Client: A tyrosine on one of the target's helices stands out at this site, with an isoleucine and a leucine nearby and a strand alongside. The target is the bacterial UPF0235 protein ENV95_02345, and the binder is a nanobody, numbered sequentially along its chain.

The target sequence is: MKISVKIKPRSRENSIEKIDDFHFLIRVKEPPVLQRANQAMIKILSEYLGLPKSKIRIVSGHKSKNKTVEIE

The starting nanobody is: QVQLQESGGGLVMTGGSLRLSCAVSGRTSSVAIAAWFRQAPGKEREFVSGMLWNTGSTYSADSVKDRFTISRDKTKNTVYLQMNSLKPEDTAVYYCAAILKYTTGDRSSETAYGYWGQGTQVTVSS

The two are predicted to dock like this:
Amino acid sequence: MKISVKIKPRSRENSIEKIDDFHFLIRVKEPPVLQRANQAMIKILSEYLGLPKSKIRIVSGHKSKNKTVEIE
Amino acid sequence: QVQLQESGGGLVMTGGSLRLSCAVSGRTSSVAIAAWFRQAPGKEREFVSGMLWNTGSTYSADSVKDRFTISRDKTKNTVYLQMNSLKPEDTAVYYCAAILKYTTGDRSSETAYGYWGQGTQVTVSS
Repeated sequence: MKISVKIKPRSRENSIEKIDDFHFLIRVKEPPVLQRANQAMIKILSEYLGLPKSKIRIVSGHKSKNKTVEIE
Repeated sequence: QVQLQESGGGLVMTGGSLRLSCAVSGRTSSVAIAAWFRQAPGKEREFVSGMLWNTGSTYSADSVKDRFTISRDKTKNTVYLQMNSLKPEDTAVYYCAAILKYTTGDRSSETAYGYWGQGTQVTVSS
């Protein structure tokens, strides 16, 4: 299953807002440098979905605010 | 926006059982966390039981954890609280509450919840 994520790094909180079944807005406190924001996003998705991080992969947009994420 | 409406309250004898319902309407697919709170006369509102909507994971206050069970029906967008072995100290107005924006913060604090029902009275008699 693939979802679209808009990430907002350097936020005041870590949060997930579900826009619809395929579109999510995710805020992370981490800065948008290399893997820090991406790793924080995967962590909060893992907690929100109840799935291990290994089932959550960024398939496109690694350096973009707009990412495609695959959920196994 | 979501709307919450509790039902199922009433009068019950000590040792009895009661099932509360909370109908959720509006942006129901956006609910991240649902919970029950209660307020006894002269006391502050307190957390009872909560649930992560997507996973069904539950967490409850120690005082009720072996007697009360939160659950949901995804197809009816309804949250339940099954209350067993009721005691007079369980007498309170029970509130359904929801969080739409999932966070990792404290989920037992009423300030985390942005949406509330009107409440339903539960009275446990001797």

How do they meet?

Consultant: All the structures and outcomes here come from computation, not from measurement in a lab. In the binder's CDR3, Tyr102 forms a backbone hydrogen bond with target Ile16 and packs against Ile16, Ile44 and that tyrosine, Tyr48. Binder Lys101 makes a salt bridge with target Glu13. Asn54 in CDR2 hydrogen-bonds to target Tyr48, and Ser30 in CDR1 to the backbone of target Lys18.

Client: What happens to the binder with alanine in place of Ser30, tyrosine in place of Leu52, aspartate in place of Asn54 and asparagine in place of Tyr102?

Consultant: Predicted affinity decreases sharply, and no reliable pose emerges. Alanine lacks the hydroxyl that reached target Lys18, and asparagine lacks the ring that lay against Ile16, Ile44 and Tyr48. Either loss could matter, but the four substitutions cannot be separated. The starting design stays.

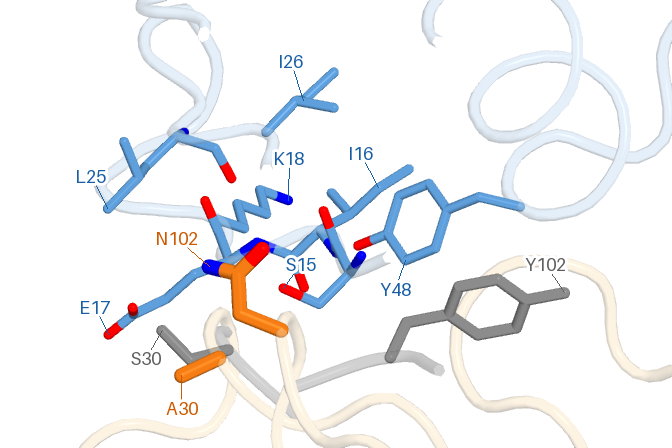
Asparagine at 102 and alanine at 30, overlaid on the earlier pose near target Ile16, Lys18 and Tyr48, with old side chains gray, new ones orange and target residues blue. Each close-up shows one of several predicted models, with close polar atoms joined by dashes; the text counts only contacts that most of the models share.

Client: And valine in place of Ile33, in CDR1?

Consultant: Predicted affinity holds steady. Neither side chain keeps a contact with the target, and the substitution is not adopted.

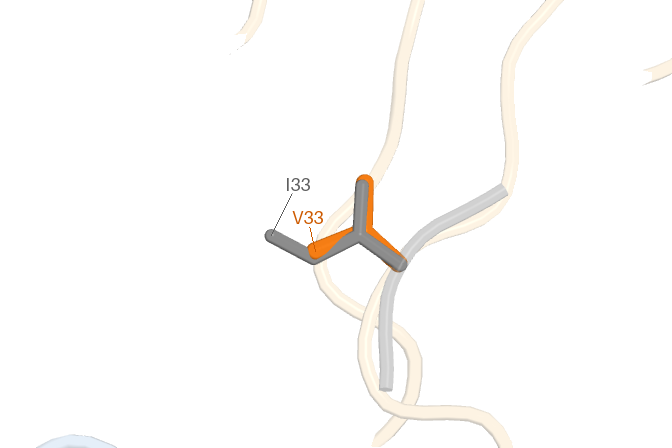
Valine in place of Ile33, with no target residue near enough to draw.

Client: What about leucine in place of Thr103, in CDR3?

Consultant: There is a large decrease in predicted affinity, with no dependable pose. Threonine only brushes target Glu13, Asn14 and Ser15, so lost contacts explain little. A larger, greasy side chain may fit poorly against this polar stretch.

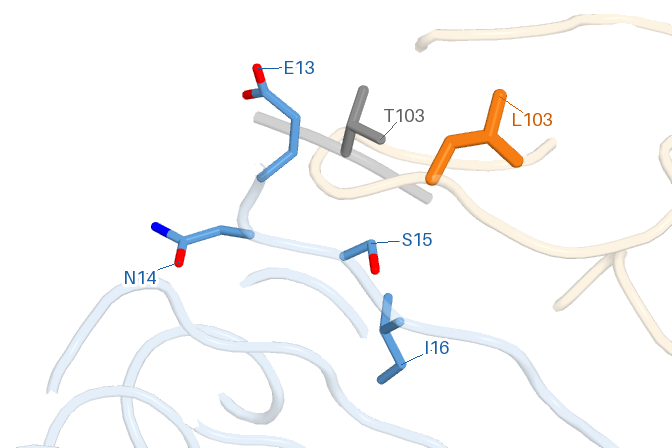
Leucine in place of Thr103, beside target residues Glu13 to Ile16.

Client: How does arginine in place of Lys101 fare?

Consultant: It leaves predicted affinity about the same. Arginine keeps the salt bridge with target Glu13 and the packing on Ser15, and like lysine it sits near the target's positive Arg27. Either basic residue seems to serve, and lysine stays.

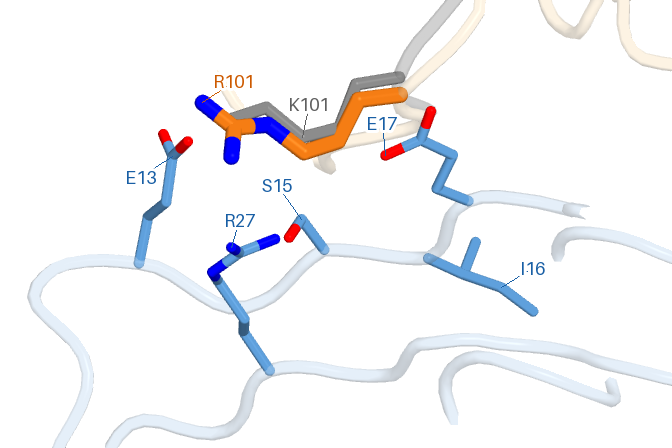
Arginine in place of Lys101, with target Glu13, Ser15, Glu17 and Arg27.

Client: And arginine in place of Ala32, in CDR1?

Consultant: Predicted affinity decreases steeply, and the complex cannot be placed with confidence. The alanine just grazes target Tyr48, so a long, charged side chain may be hard to accommodate beside that ring.

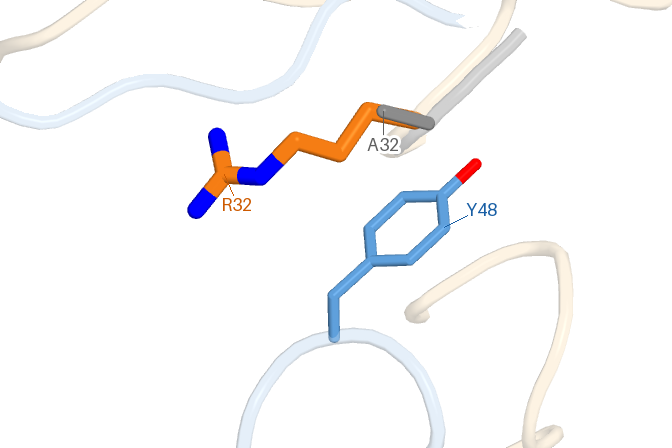
Arginine in place of Ala32, overlaid on the earlier pose beside target Tyr48.

Client: What does glycine in place of Thr111 do?

Consultant: Predicted affinity is essentially unchanged. This CDR3 position has no lasting target contact either way, and the starting design remains the best design so far.

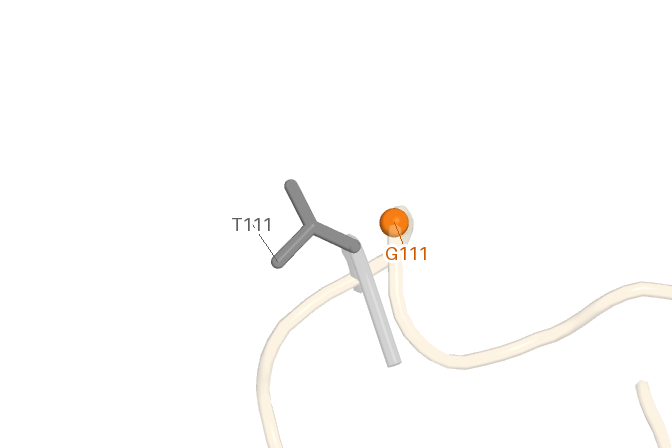
Glycine in place of Thr111, with no target residue close enough to show.

Client: Take a mutant with isoleucine in place of Leu52, valine in place of Asn54, serine in place of Thr55 and serine in place of Gly114.

Consultant: Predicted affinity increases, making this the best design so far. In CDR2, Leu52 barely reached target Glu47, whereas Ile52 packs on Tyr48. Val54 gives up the hydrogen bond to Tyr48 but lies against both Tyr48 and Leu49, and Ser55 settles on Leu49. Ser114 has no steady contact. Closer packing on the nonpolar part of the helix is a plausible reason, though no single substitution can be credited. All four carry forward.

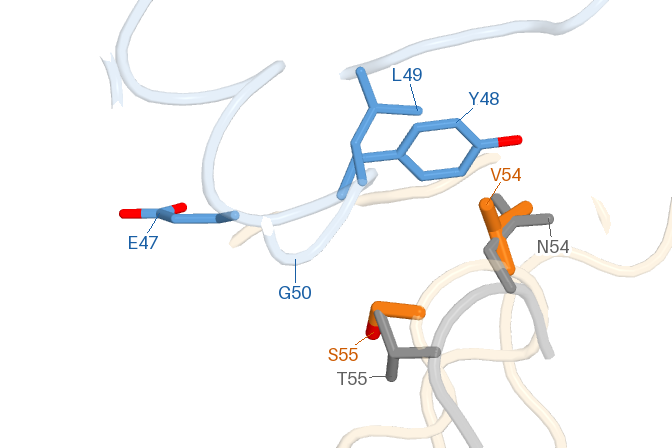
Serine at 55 and valine at 54, beside target Glu47, Tyr48, Leu49 and Gly50.

Client: From there, what about aspartate in place of Thr104, in CDR3?

Consultant: This brings an increase in predicted affinity, and the aspartate is kept. Threonine packed on target Asn14 and Ile44, while aspartate lies near Glu47, a like charge, which hardly explains a gain. The pose shifts, though. Binder Ser29 picks up hydrogen bonds with target Lys18 and Ile19, and Lys101 moves away from target Arg27, while Val54 leaves Leu49 and Thr103 loses a bond to Asn14. The benefit may come from that rearrangement.

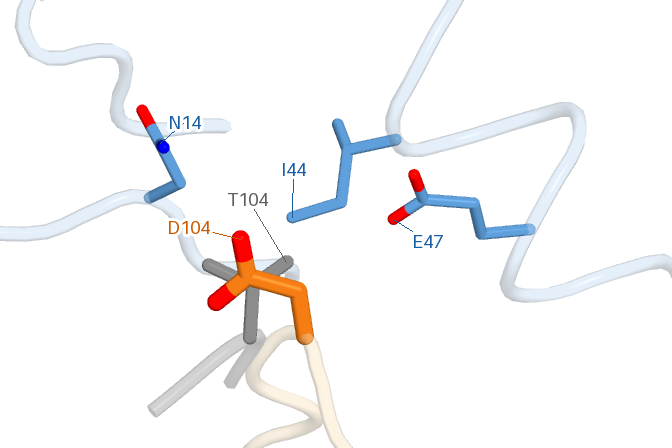
Aspartate in place of Thr104, with target Asn14, Ile44 and Glu47.

Client: And isoleucine in place of Val54?

Consultant: No real change in predicted affinity follows. In the shifted pose, valine rests on target Met1, Asp21 and Phe24, and isoleucine rests on Met1, Phe24 and Leu49. Both suit these largely nonpolar neighbors, and valine stays.

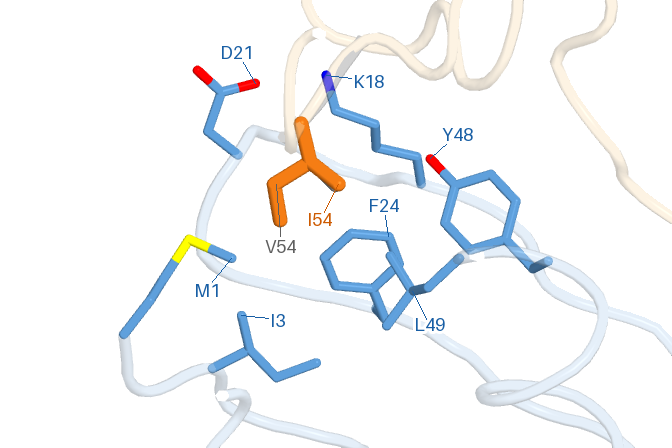
Isoleucine in place of Val54, among target residues including Met1, Asp21, Phe24 and Leu49.

Client: What comes of aspartate in place of Ile99, in CDR3?

Consultant: Predicted affinity increases, and this mutant becomes the best design so far. Neither residue has a steady target contact, so the effect is presumably indirect, perhaps through the loop's shape. Binder Tyr102 gains a hydrogen bond to target Glu47, Thr103 regains its bond to the Asn14 backbone, and Val54 returns to Leu49. CDR1 gives up some contacts along target Lys18 to Asp20.

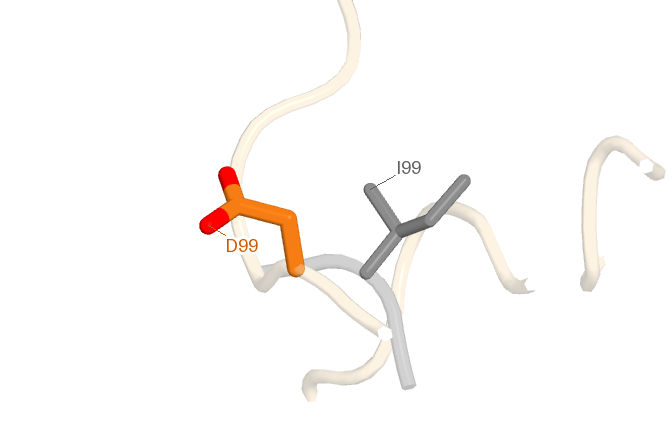
Aspartate in place of Ile99, with no target residue within drawing range.

Client: Now consider aspartate in place of the binder's Arg27, tyrosine in place of Ala32, tyrosine in place of Val54 and serine in place of Asp104.

Consultant: Predicted affinity decreases greatly. Asp104, which in the best design so far hydrogen-bonds to target Asn14, gives way to a serine with no steady contact, and position 27 loses its faint touch on Lys18 and Ile19. Tyr32 packs on target Tyr48 and Tyr54 on Leu49 and Leu51, but the pose shifts and Lys101 loses its salt bridge. The new rings may displace the binder, though the blame cannot be apportioned.

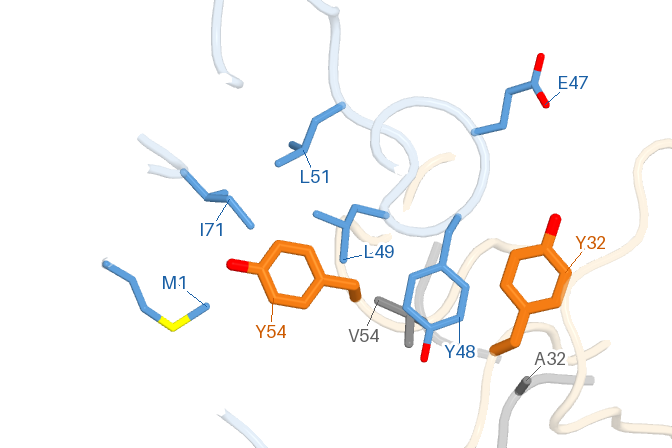
Tyrosines at 54 and 32, with target residues including Tyr48, Leu49 and Leu51.

Client: What about glutamate in place of the binder's Arg27, arginine in place of Ser29, tyrosine in place of Ile52 and serine in place of Leu100?

Consultant: The decrease in predicted affinity is large. Position 29 loses its backbone hydrogen bond to target Lys18, and position 52 no longer packs on Tyr48. Glu27 is out of contact, and Ser100 skims the strand as leucine did. The two lost contacts are likely contributors, but neither is isolated.

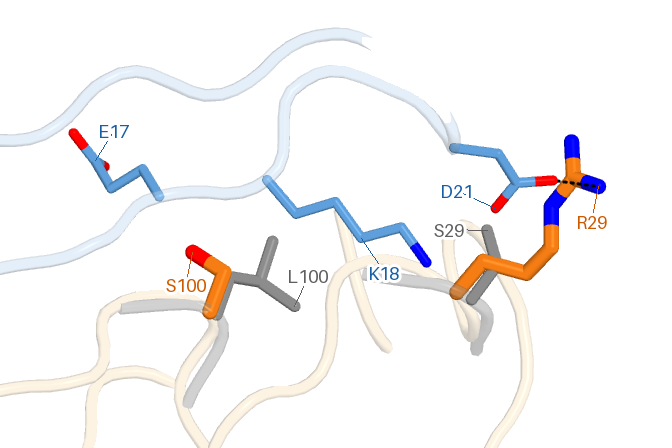
Serine at 100 and arginine at 29, near target Glu17, Lys18 and Asp21.

Client: And asparagine in place of Ser29, valine in place of Ala32, methionine in place of Ile52 and proline in place of Leu100?

Consultant: Predicted affinity decreases. Locally things look promising: Asn29 adds a hydrogen bond to target Asp21, Val32 packs on Lys18 and Tyr48, Met52 stays on Tyr48, and Pro100 makes a backbone bond with Lys18. However, binder Tyr102 loses touch with Glu47 and Tyr48, and Thr103 loses its bond to Asn14. The additions apparently fail to make up for a disturbed CDR3.

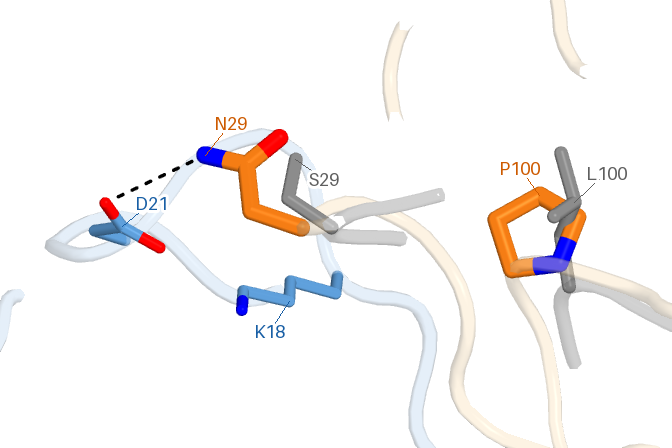
Proline at 100 and asparagine at 29, with target Lys18 and Asp21.

Client: How does leucine in place of Lys101 turn out?

Consultant: Here predicted affinity decreases. Leucine packs on target Ser15 and Glu17 as lysine does, but cannot form the salt bridge with Glu13, and Thr103's bond to Asn14 also goes. Since arginine was tolerated earlier, the positive charge is probably what counts.

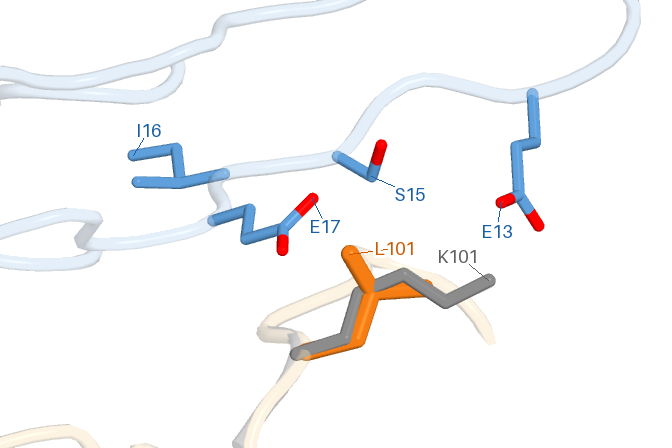
Leucine in place of Lys101, with target Glu13, Ser15, Ile16 and Glu17.

Client: Suppose we have aspartate in place of Ser29, tyrosine in place of Val54, valine in place of Tyr102 and valine in place of Thr103.

Consultant: Predicted affinity decreases by a wide margin. Asp29 and Tyr54 keep their predecessors' contacts. Val102 retains the backbone bond with target Ile16 but reaches neither Ile44 nor Glu47, and Val103 has no hydroxyl to offer Asn14. Salt bridges appear from binder Asp104 to target Lys43 and from binder Arg107 to Glu47, yet seem not to compensate. The valines are the likeliest cause, though not tested alone.

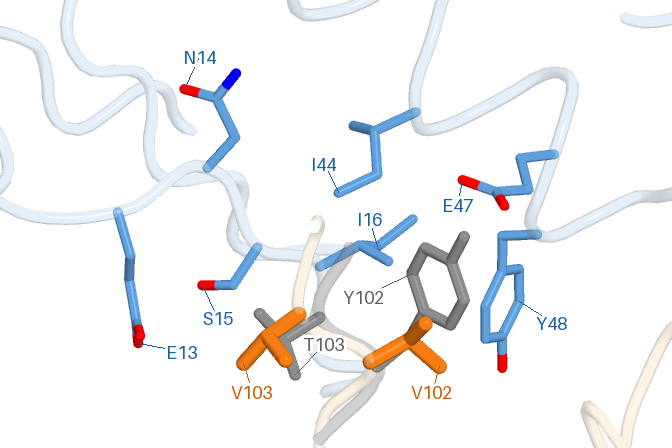
Valines at 102 and 103, with target residues including Asn14, Ile16, Ile44, Glu47 and Tyr48.

Client: What about histidine in place of Tyr102 on its own?

Consultant: The result is a decrease in predicted affinity. Histidine keeps the same contacts with target Ile16, Ile44, Glu47 and Tyr48, so these do not explain it. Its smaller, more polar ring may fill the space less well. Nearby, Lys101 loses its salt bridge, and Asp104 moves from beside Glu47 to beside another like charge, Glu13.

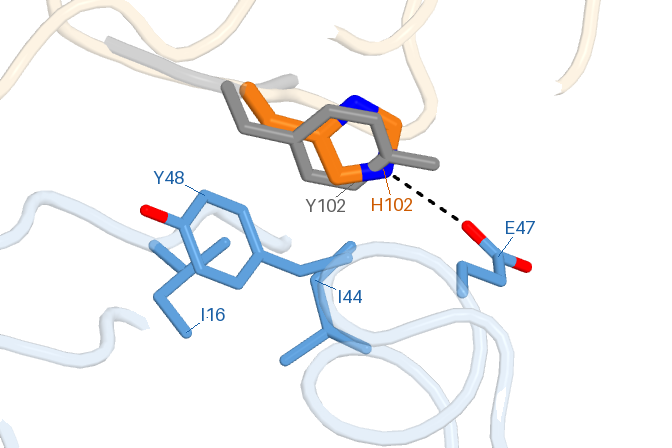
Histidine in place of Tyr102, among target Ile16, Ile44, Glu47 and Tyr48.

Client: And leucine in place of Val31, serine in place of Val54, serine in place of Thr111 and valine in place of Ala112?

Consultant: Predicted affinity stays about level, and none is adopted. Only position 54 touches the target steadily. Serine there trades packing on Leu49 for a hydrogen bond to the Tyr48 backbone, while binder Ser55 takes over on Leu49. Position 54 evidently need not be hydrophobic.

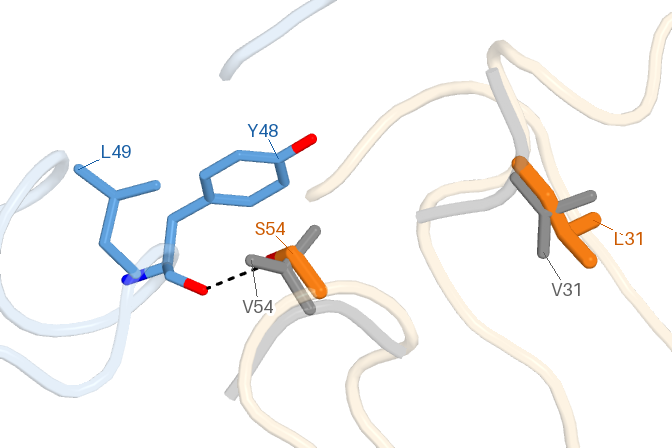
Serine at 54 and leucine at 31, with target Tyr48 and Leu49.

Client: What of threonine in place of Ile52, asparagine in place of Ser55, tyrosine in place of Leu100 and glutamate in place of Tyr102?

Consultant: Predicted affinity decreases heavily, leaving no trustworthy pose. Ile52 and Tyr102 both packed on target Tyr48, while Ser55 and Leu100 made only glancing contact. Glutamate at 102 would put a negative charge among nonpolar residues and near Glu47, a likely liability, though any of the four could contribute.

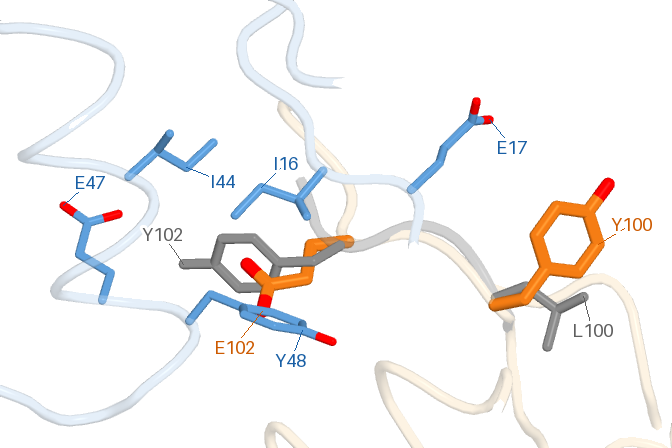
Glutamate at 102 and tyrosine at 100, overlaid on the earlier pose near target Ile16, Glu17, Ile44, Glu47 and Tyr48.

Client: Which design comes out best overall?

Consultant: It is the mutant carrying Ile52, Val54, Ser55, Asp99, Asp104 and Ser114. Its predicted affinity is far above the starting design's, and its interface is modelled with confidence.

Its sequence is: QVQLQESGGGLVMTGGSLRLSCAVSGRTSSVAIAAWFRQAPGKEREFVSGMIWVSGSTYSADSVKDRFTISRDKTKNTVYLQMNSLKPEDTAVYYCAADLKYTDGDRSSETAYSYWGQGTQVTVSS

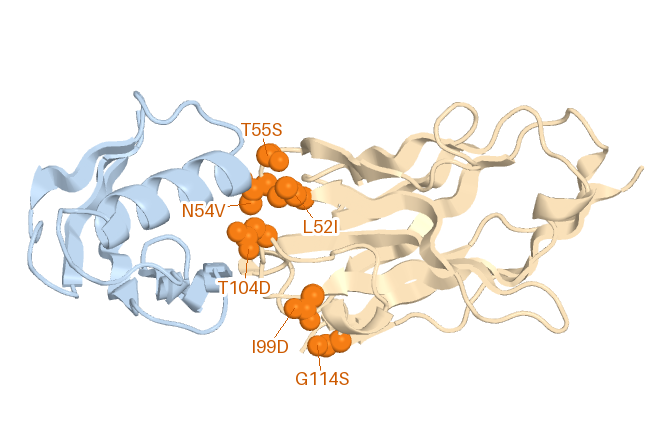
The final complex, with the target pale blue, the binder pale orange and side chains that differ from the start as orange spheres.

Client: So what does this target want from a binder?

Consultant: The predictions favor a CDR3 that pairs with the target's strand while reaching its helix. That means tyrosine at 102 against target Ile16, Ile44, Glu47 and Tyr48, lysine or arginine at 101 for Glu13, and threonine at 103 and aspartate at 104 hydrogen-bonding to Asn14. Aspartate at 99 seems to help indirectly. In CDR2, they favor isoleucine at 52 and a compact residue at 54 over target Tyr48 and Leu49, while the backbone of binder Ser29 holds Lys18.

They disfavor arginine at 32, leucine at 101 or 103, and histidine at 102. Every mutant that replaces Tyr102 or puts tyrosine at 52 or 54 has lower predicted affinity, though most carry other substitutions too. New contacts elsewhere do not appear to repay loosening CDR3's hold.